User: The target is the bacterial 3-hydroxyacyl-[acyl-carrier-protein] dehydratase FabZ.

Target sequence: MTTTTLDIHQILKLLPHRYPFLLVDRVLDMEKGKRITALKNVTMNEPFFNGHFPHRPVMPGVLMLEAMAQAAALLSFHSLDIVPDDNTVYYFAAIDGARFKRPVEPGDQLTLEVEIERMKAGISKFKGRALVGSELACEATLMCAMRQIN

Starting minibinder: GVVILLFNPGGHFLIFHFNMPPDMNEDTPAPELLEALLEQLEERKDEFSDEEKRAFESLKKKLEDPEFRKQFEEDLKEILREMFFNR

Modelled complex:
């Protein structure tokens, strides 16, 4: 069993996303071919609270799904021993069975847990969960394609 | 199930609810599935944010490459098969 942590500097080398679309702050644990635990700190200064909502900041559910997809991409790179270059991209995801169980607000730390269900021929299927502490905030099934693009 | 497709070329993203046309099935050729996706994206592009519009334009530009387009079509078909026809 191999456990890996990633700080933000290492994440920036692996994902092309930048402010305000990069939604993974740290990888806490990653087991090759199996699972990732990552986190997103949700602060009052998040740009997605602009207009959502003026008197009640709530993280949009679709961004919780995007955060899980970014964690899935990191797990994919690690599991396939891929060192992405400028033309490697995680270009395609489909999401099924999304359920949102509680609001996510400023001050919450979102834990992203993603597990590989299947990884075959550049297409991967994942079970994803986003938690605040021990409370489930979001769960979904994700399928992603990752290809070298030139 | 409604499929939400995230396109991440160059770090941009788009979240889109794809509606499987009722006459399409497991045997529908991959190019027809892609055309259905693109048609639905075009129909709703005026609702996209500036960032989502850039992601859509980036996808269309990448689809000009025949090898990328063929691979994307095959990936799309496999994912839609799993989401719509194996459930």
């Amino acid at each position: 069993m191999t456990t890996t942590t990633l700080d933000i500097h290492q994440i920036l080398k692996l994902l092309p996303h930048r402010y305000p679309f990069l939604l993974v702050d740290r990888v806490l644990d990653m087991e090759k071919g199996k699972r990732i635990t990552a986190l997103k700190n949700v602060t009052m200064n998040e740009p997605f609270f602009n207009g959502h909502f003026p008197h009640r900041p709530v993280m949009p559910g679709v961004l919780m799904l995007e955060a899980m997809a970014q964690a899935a991409a990191l797990l994919s790179f690690h599991s396939l021993d891929i060192v992405p270059d400028d033309n490697t991209v995680y270009y395609f995801a489909a999401i099924d069975g999304a359920r949102f169980k509680r609001p996510v607000e400023p001050g919450d730390q979102l834990t992203l847990e993603v597990e590989i269900e299947r990884m075959k021929a550049g297409i991967s299927k994942f079970k994803g969960r986003a938690l605040v502490g021990s409370e489930l905030a979001c769960e979904a099934t994700l399928m992603c394609a990752m290809r070298q693009i030139n | 199930g409604v499929v939400i497709l995230l396109f991440n070329p160059g770090g941009h993203f788009l979240i889109f609810h794809f509606n499987m046309p009722p006459d399409m099935n497991e045997d529908t050729p991959a190019p027809e599935l892609l055309e259905a996706l693109l048609e639905q994206l075009e129909e709703r592009k005026d609702e996209f944010s500036d960032e989502e519009k850039r992601a859509f334009e980036s996808l269309k530009k990448k689809l000009e490459d025949p090898e990328f387009r063929k691979q994307f079509e095959e990936d799309l078909k496999e994912i839609l098969r799993e989401m719509f026809f194996n459930r």

All structures and outcomes here are computed rather than measured, so real binding may differ.

Should the binder with L5A, F7R and I79M be considered a gain-of-binding variant?

Advisor: No, it is predicted to lose binding. In the binder's first strand, A5 and R7 give up contact with target F92, although R7 forms a salt bridge with target E66. M79, in the third helix, trades target I123 for A94, C144 and A145. The new contacts may not repay the loss of hydrophobic bulk on the strand. The starting design remains the parent.

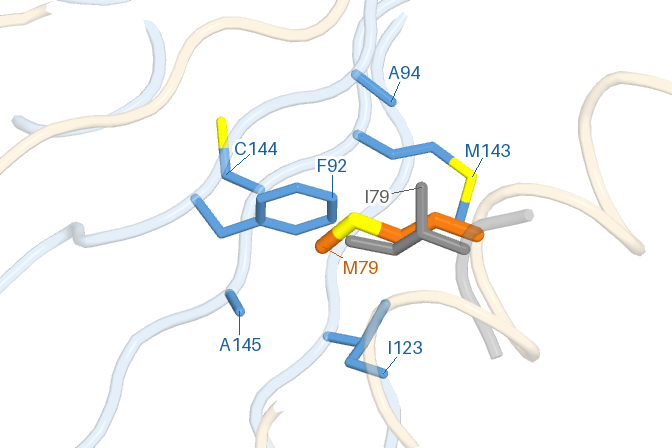
I79M beside target F92, I123 and M143, with the old side chain gray, the new one orange and target residues blue. Here and below, any dashes link polar atoms that lie close in one sampled model; the description keeps to bonds found in a majority of the models.

User: With E51H and E78K, does the binder become less sticky toward the target?

Advisor: No, it is predicted to become stickier, and this variant becomes the parent. In the second helix, H51 rests against target F21 as the glutamate does, and a ring may suit that aromatic neighbor better. K78, in the third helix, leaves target I123 and sits near the like charge of R147, which hardly explains a gain. The first strand also adjusts, with binder V3 and L5 forming backbone hydrogen bonds to target I95 and A93.

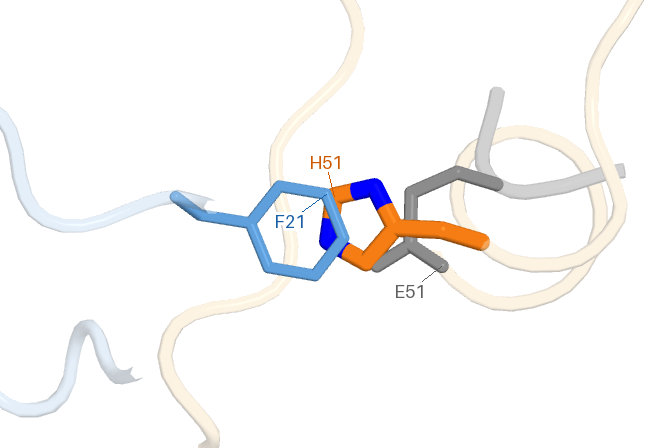
E51H beside target F21.

User: What is the expected binding outcome of L5R and F68I?

Advisor: Probably unchanged binding, so the parent stays. R5 keeps the backbone bond to target A93 and exchanges contact with I95 for a salt bridge to E66 and a hydrogen bond to H17. In the third helix, I68 loses the phenylalanine's contact with target Y90. The gains and losses may cancel.

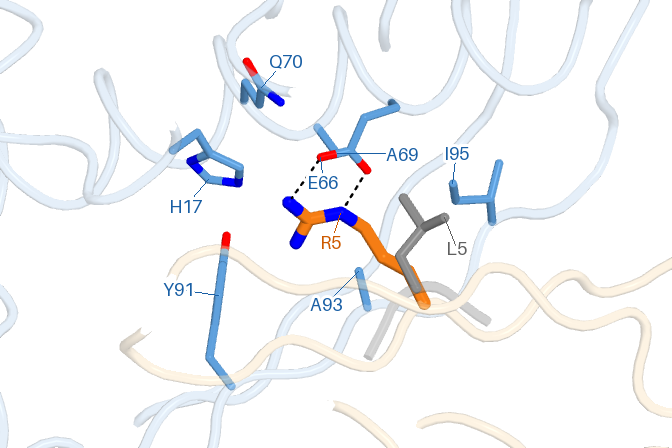
L5R among target H17, E66, A93 and I95.

User: Do N8G, G10K and H51D make a gain-of-binding variant?

Advisor: No, the predicted effect is neutral, and they are not kept. Position 8, in the first strand, has no lasting target contact before or after. The loop residue K10 only grazes target P16, H17 and R18, and D51 still meets target F21. Little of the central interface depends on these changes.

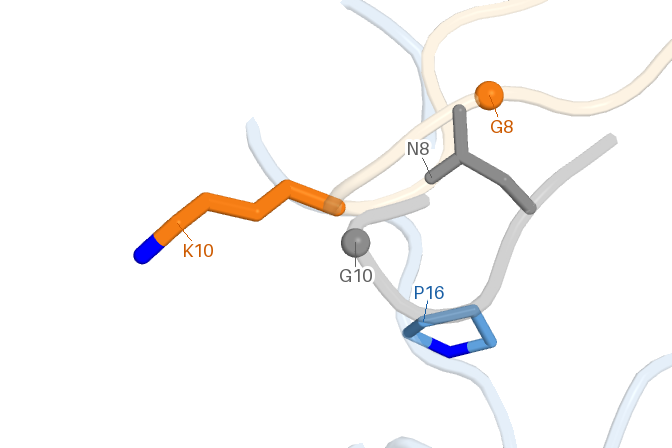
G10K and N8G, shown with target P16.

User: Does the binder become less sticky with F7Y, G10K and I15P?

Advisor: No, it is modelled as stickier, and all three pass into the new parent. Y7 keeps the backbone bond to target Y91, while its side chain moves from target P16 and H17 toward F92 and hydrogen-bonds to E66. That hydroxyl is a plausible source of the gain, though it is not tested alone. K10 stays peripheral, and P15, in the second strand, retains the contact with target V62.

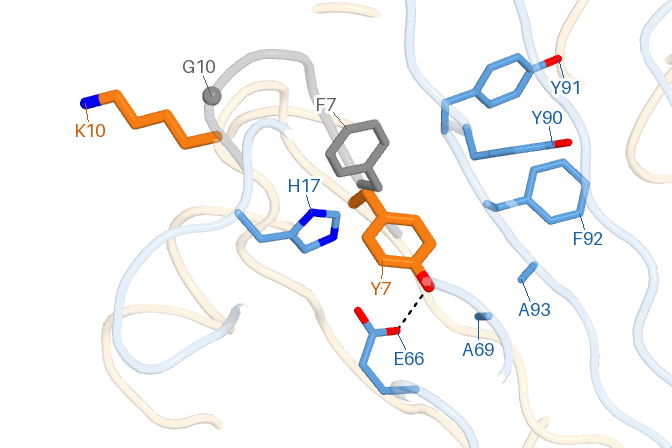
F7Y and G10K, shown with target H17, E66, Y91 and F92.

User: What outcome is expected from L6V and F13L?

Advisor: Probably greatly diminished binding. In the parent's second strand, F13 spans target F21, L63 and E66, whereas L13 reaches only E66. Binder Y7 also loses its hydrogen bond to that glutamate. Position 6, in the first strand, has only faint contact either way, so the missing ring is the likelier cause.

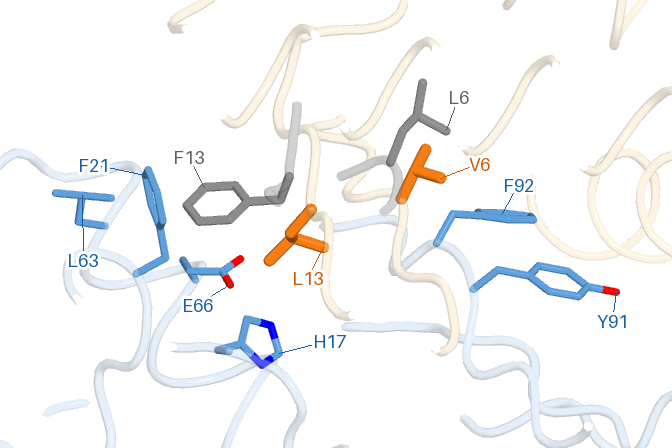
F13L and L6V, shown with target F21, L63, E66 and F92.

User: Should I4E with I79Y be considered a gain-of-binding variant?

Advisor: No, predicted binding falls sharply, and the binder can no longer be placed reliably on the target. In the parent, first-strand I4 lies at the edge of target F92, A93 and A94, and I79 nestles among target F92, I123 and M143. A charge or a bulky polar ring may disrupt this hydrophobic area, but there are no trustworthy new contacts to confirm it.

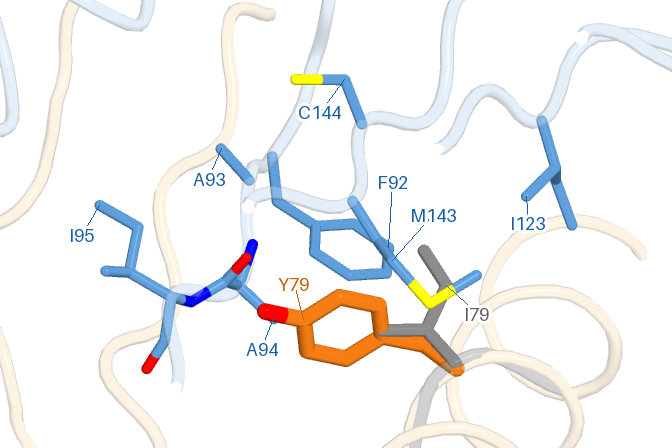
I79Y laid onto the parent's pose, with target F92, I123 and M143.

User: With V3L, H12N and P22E, is the binder less sticky?

Advisor: Yes, it is predicted to be less sticky. First-strand L3 keeps its backbone bond to target I95 and adds side-chain contact there, but binder V2 loses target D96. Second-strand N12 meets target F21 as the histidine does, and loop position 22 stays away from the interface. The contacts do not single out a cause.

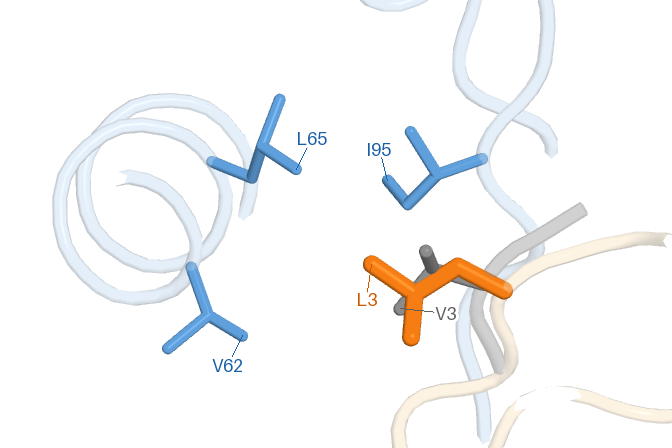
V3L beside target V62, L65 and I95.

User: What is the expected binding outcome of L5F and L6I?

Advisor: Probably improved binding, and this variant becomes the parent. F5 preserves the backbone bond to target A93 and the contact with I95, and extends to target V62, L65 and E66. The larger ring seems to fill the space between the target's strand and helix. I6 only brushes target Y91, which suggests that F5 matters more, although the two change together.

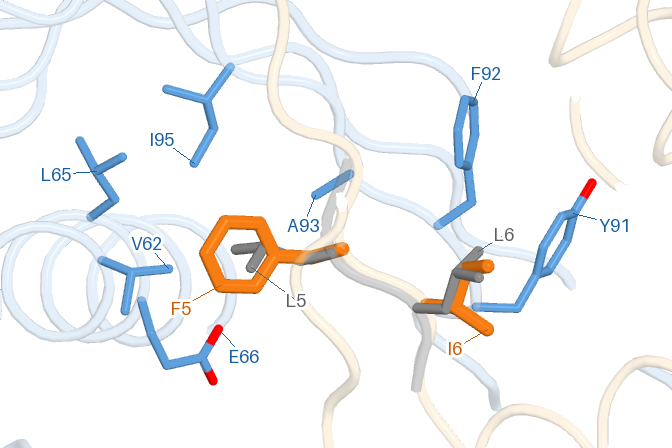
L5F and L6I, shown with target V62, L65, E66, Y91 and I95.

User: Is the combination of F5L, H12N and F68Y a gain-of-binding variant?

Advisor: No, it loses predicted binding. L5 no longer reaches target V62 and L65, and Y68 keeps target I149 but loses Y91. N12 remains against target F21. Thinner packing at two sites could account for the decline, and the parent is retained.

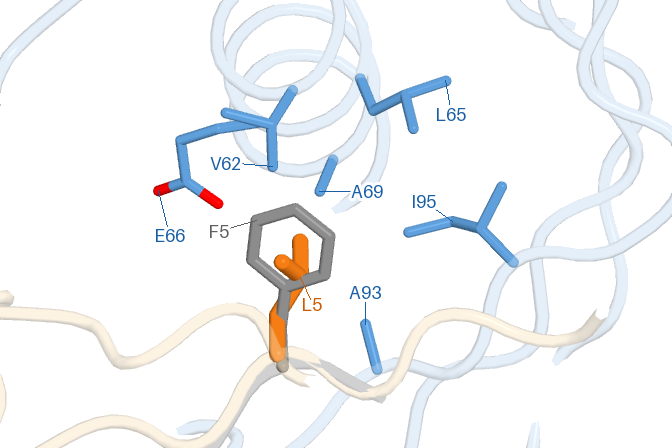
F5L among target V62, L65, E66 and I95.

User: Do V3L and F68Y make the binder less sticky?

Advisor: Yes, according to the prediction. Y68 again loses target Y91. L3 adds contact with target I95, but binder V2 separates from target D96 and binder E82 no longer lies against target K125. Either substitution could be responsible.

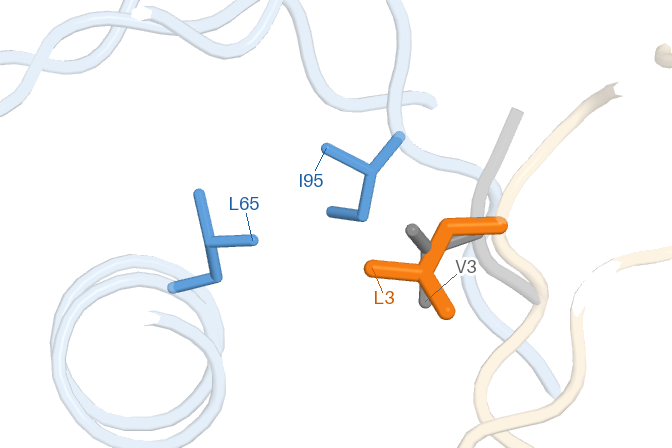
V3L beside target L65 and I95.

User: What is expected when V3L, F5L and H12N come together?

Advisor: Probably diminished binding. L5 gives up target V62, L65 and E66, while N12 keeps target F21. Both backbone bonds from positions 3 and 5 survive, so the strands remain paired. The extra contact between L3 and target I95 apparently cannot replace the ring's reach to the helix.

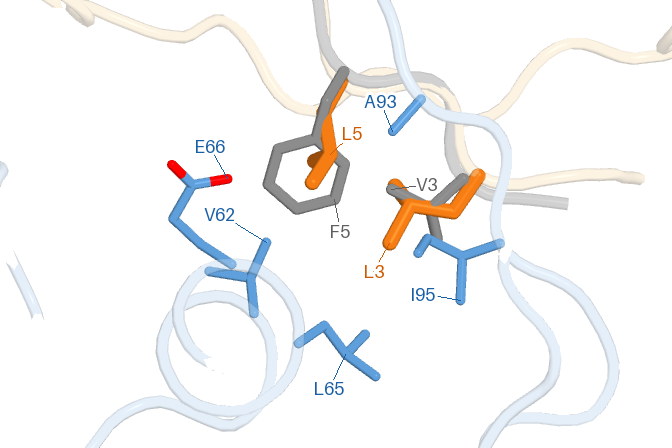
F5L and V3L, shown with target V62, L65, E66 and I95.

User: Should H51D with M83F count as a gain-of-binding variant?

Advisor: No, it is computed to lose binding. D51 stays against target F21. In the third helix, F83 keeps the methionine's contacts with target A94, I95, D96 and M143 and adds T141, while binder I4 loses target F92. A rigid ring may fit here less comfortably than a flexible chain, though the aspartate could also contribute.

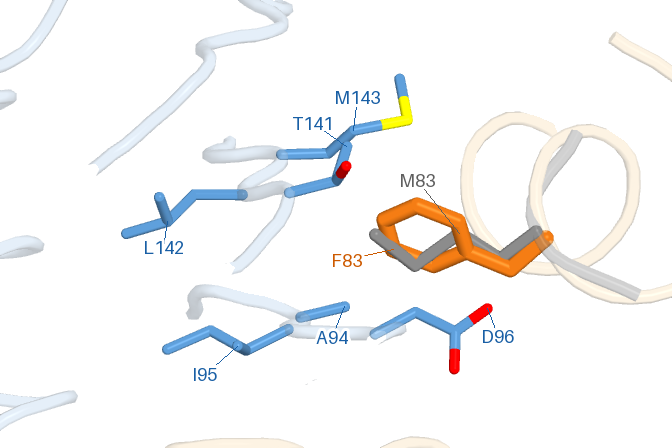
M83F among target A94, D96, T141 and M143.

User: With just F5L and H12N, does the binder become less sticky?

Advisor: Yes, it is expected to be less sticky. L5 holds on to target A93 and I95 but loses the helix residues V62, L65 and E66, and N12 still touches target F21. This fits a preference for phenylalanine at position 5, with the caveat that H12N accompanies each of these reversals.

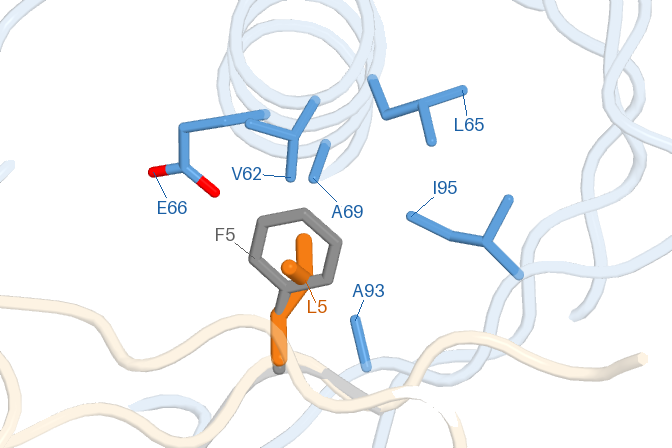
F5L, shown with target V62, L65, E66, A93 and I95.

User: What is the expected binding outcome of Y7F and H12N?

Advisor: Probably much weaker binding. F7 loses the hydrogen bond to target E66, the backbone bond to Y91 and most of the tyrosine's packing, keeping only target F92. N12 now merely skims target F21. The hydroxyl may help hold this stretch of strand in place, and a looser contact at position 12 may compound its loss.

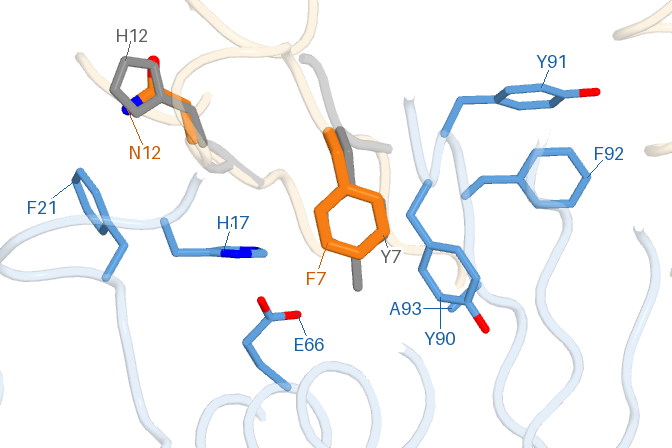
Y7F and H12N, shown with target F21, E66, Y91 and F92.

User: Do I4F, G11H and I79T give a gain-of-binding variant?

Advisor: No, a large loss is predicted, and the binder's position on the target becomes uncertain. In the parent, I4 and I79 both touch target F92, and second-strand G11 lies close to target P16, H17 and F21. Larger residues at 4 and 11 might crowd the interface, and threonine offers less hydrophobic surface at 79, but these remain guesses.

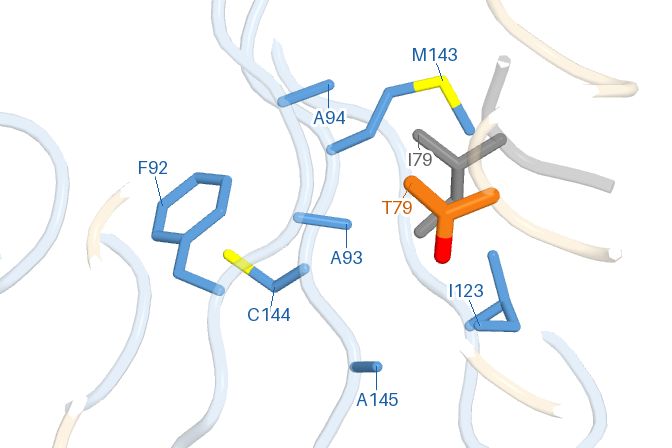
I79T, shown with target F92, I123 and M143.

User: Is the binder less sticky with G1Y and L76D?

Advisor: Yes, far less sticky in the prediction. The terminal residue only glances off target I95 and D96 in either form. In the third helix, L76 leans on target F92, a contact that D76 nearly abandons, and binder Y7 loses F92 as well. Placing a carboxylate beside this hydrophobic ring is probably the main cost.

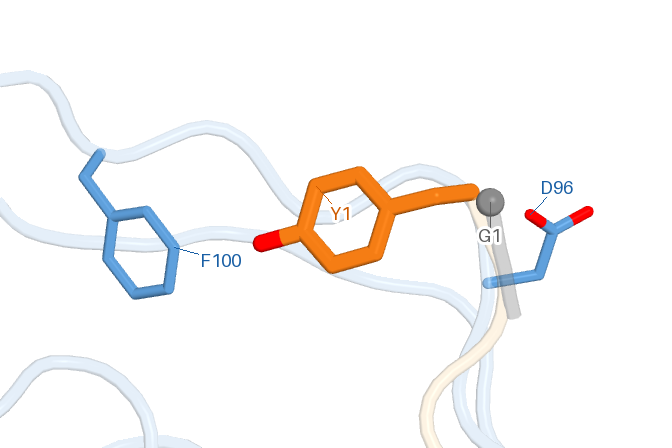
G1Y, shown with target D96 and F100.

User: What outcome is expected from Y7F and M83F?

Advisor: Probably diminished binding. F7 lies along target Y91, F92 and A93, but lacks both the hydrogen bond to E66 and the backbone bond to Y91. F83 again adds target T141, which does not rescue the variant. The result is consistent with a useful role for the tyrosine hydroxyl.

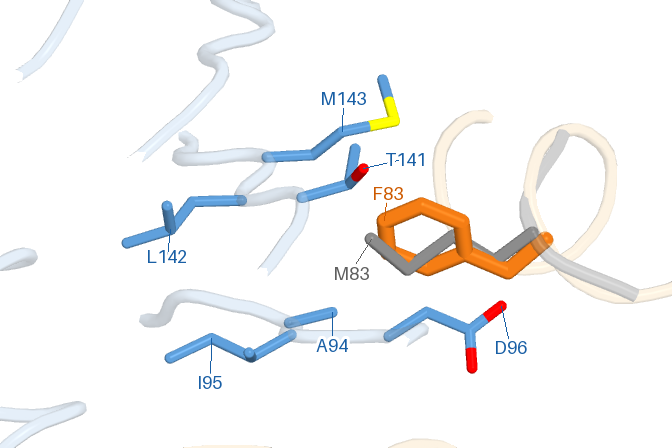
M83F beside target A94, I95, T141 and M143.

User: Should V3L with K62Q be considered a gain-of-binding variant?

Advisor: No, it is predicted to lose binding. Binder position 62, in the second helix, makes no stable target contact with either residue. L3 adds packing with target I95, but binder V2 loses target D96 and binder F13 loses target F21. The V2 contact disappears in every V3L variant, suggesting that leucine displaces the start of the strand.

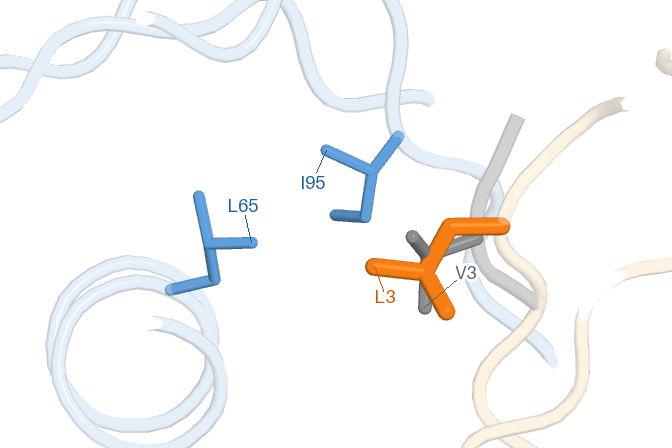
V3L, shown with target L65 and I95.

User: Which design is best overall, and what does this target want from a binder?

Advisor: The best is the parent carrying L5F, L6I, F7Y, G10K, I15P, E51H and E78K. It is predicted to bind far better than the starting design, with a confidently modelled interface.

Final sequence: GVVIFIYNPKGHFLPFHFNMPPDMNEDTPAPELLEALLEQLEERKDEFSDHEKRAFESLKKKLEDPEFRKQFEEDLKKILREMFFNR

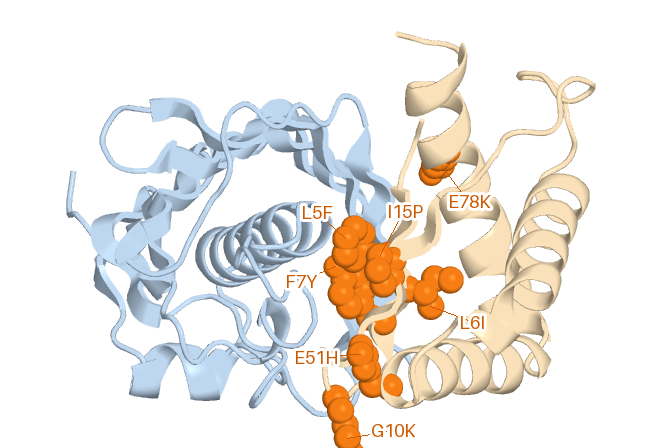
The whole final complex, with the target pale blue, the binder pale orange and side chains that differ from the start as orange spheres.

The predictions favor a binder strand that pairs with the target's strand, through backbone bonds from positions 3, 5 and 7 to target I95, A93 and Y91. They prefer a compact valine at 3, a phenylalanine at 5 that reaches target V62 and L65, and a tyrosine at 7 that hydrogen-bonds to target E66. Alongside, binder H12, F13 and H51 gather around target F21, with the ring of F13 extending to target L63 and E66.

They also favor a hydrophobic face on the third helix. Binder F68, F72, L76 and I79 cover the patch around target Y91 and F92, and a flexible M83 lies over target A94 and M143. Acidic residues border that face, with binder D75 pairing with target R147 and binder E82 with target R118 and K125.

The predictions disfavor variants that put charged or polar residues at 4, 76 or 79, remove the rings at 12 or 13, or strip the hydroxyl from 7. Variants with leucine at 3, tyrosine at 68 or phenylalanine at 83 also fare worse, so added bulk is no guarantee of a gain. Because every variant combines substitutions, these preferences at single positions remain inferences.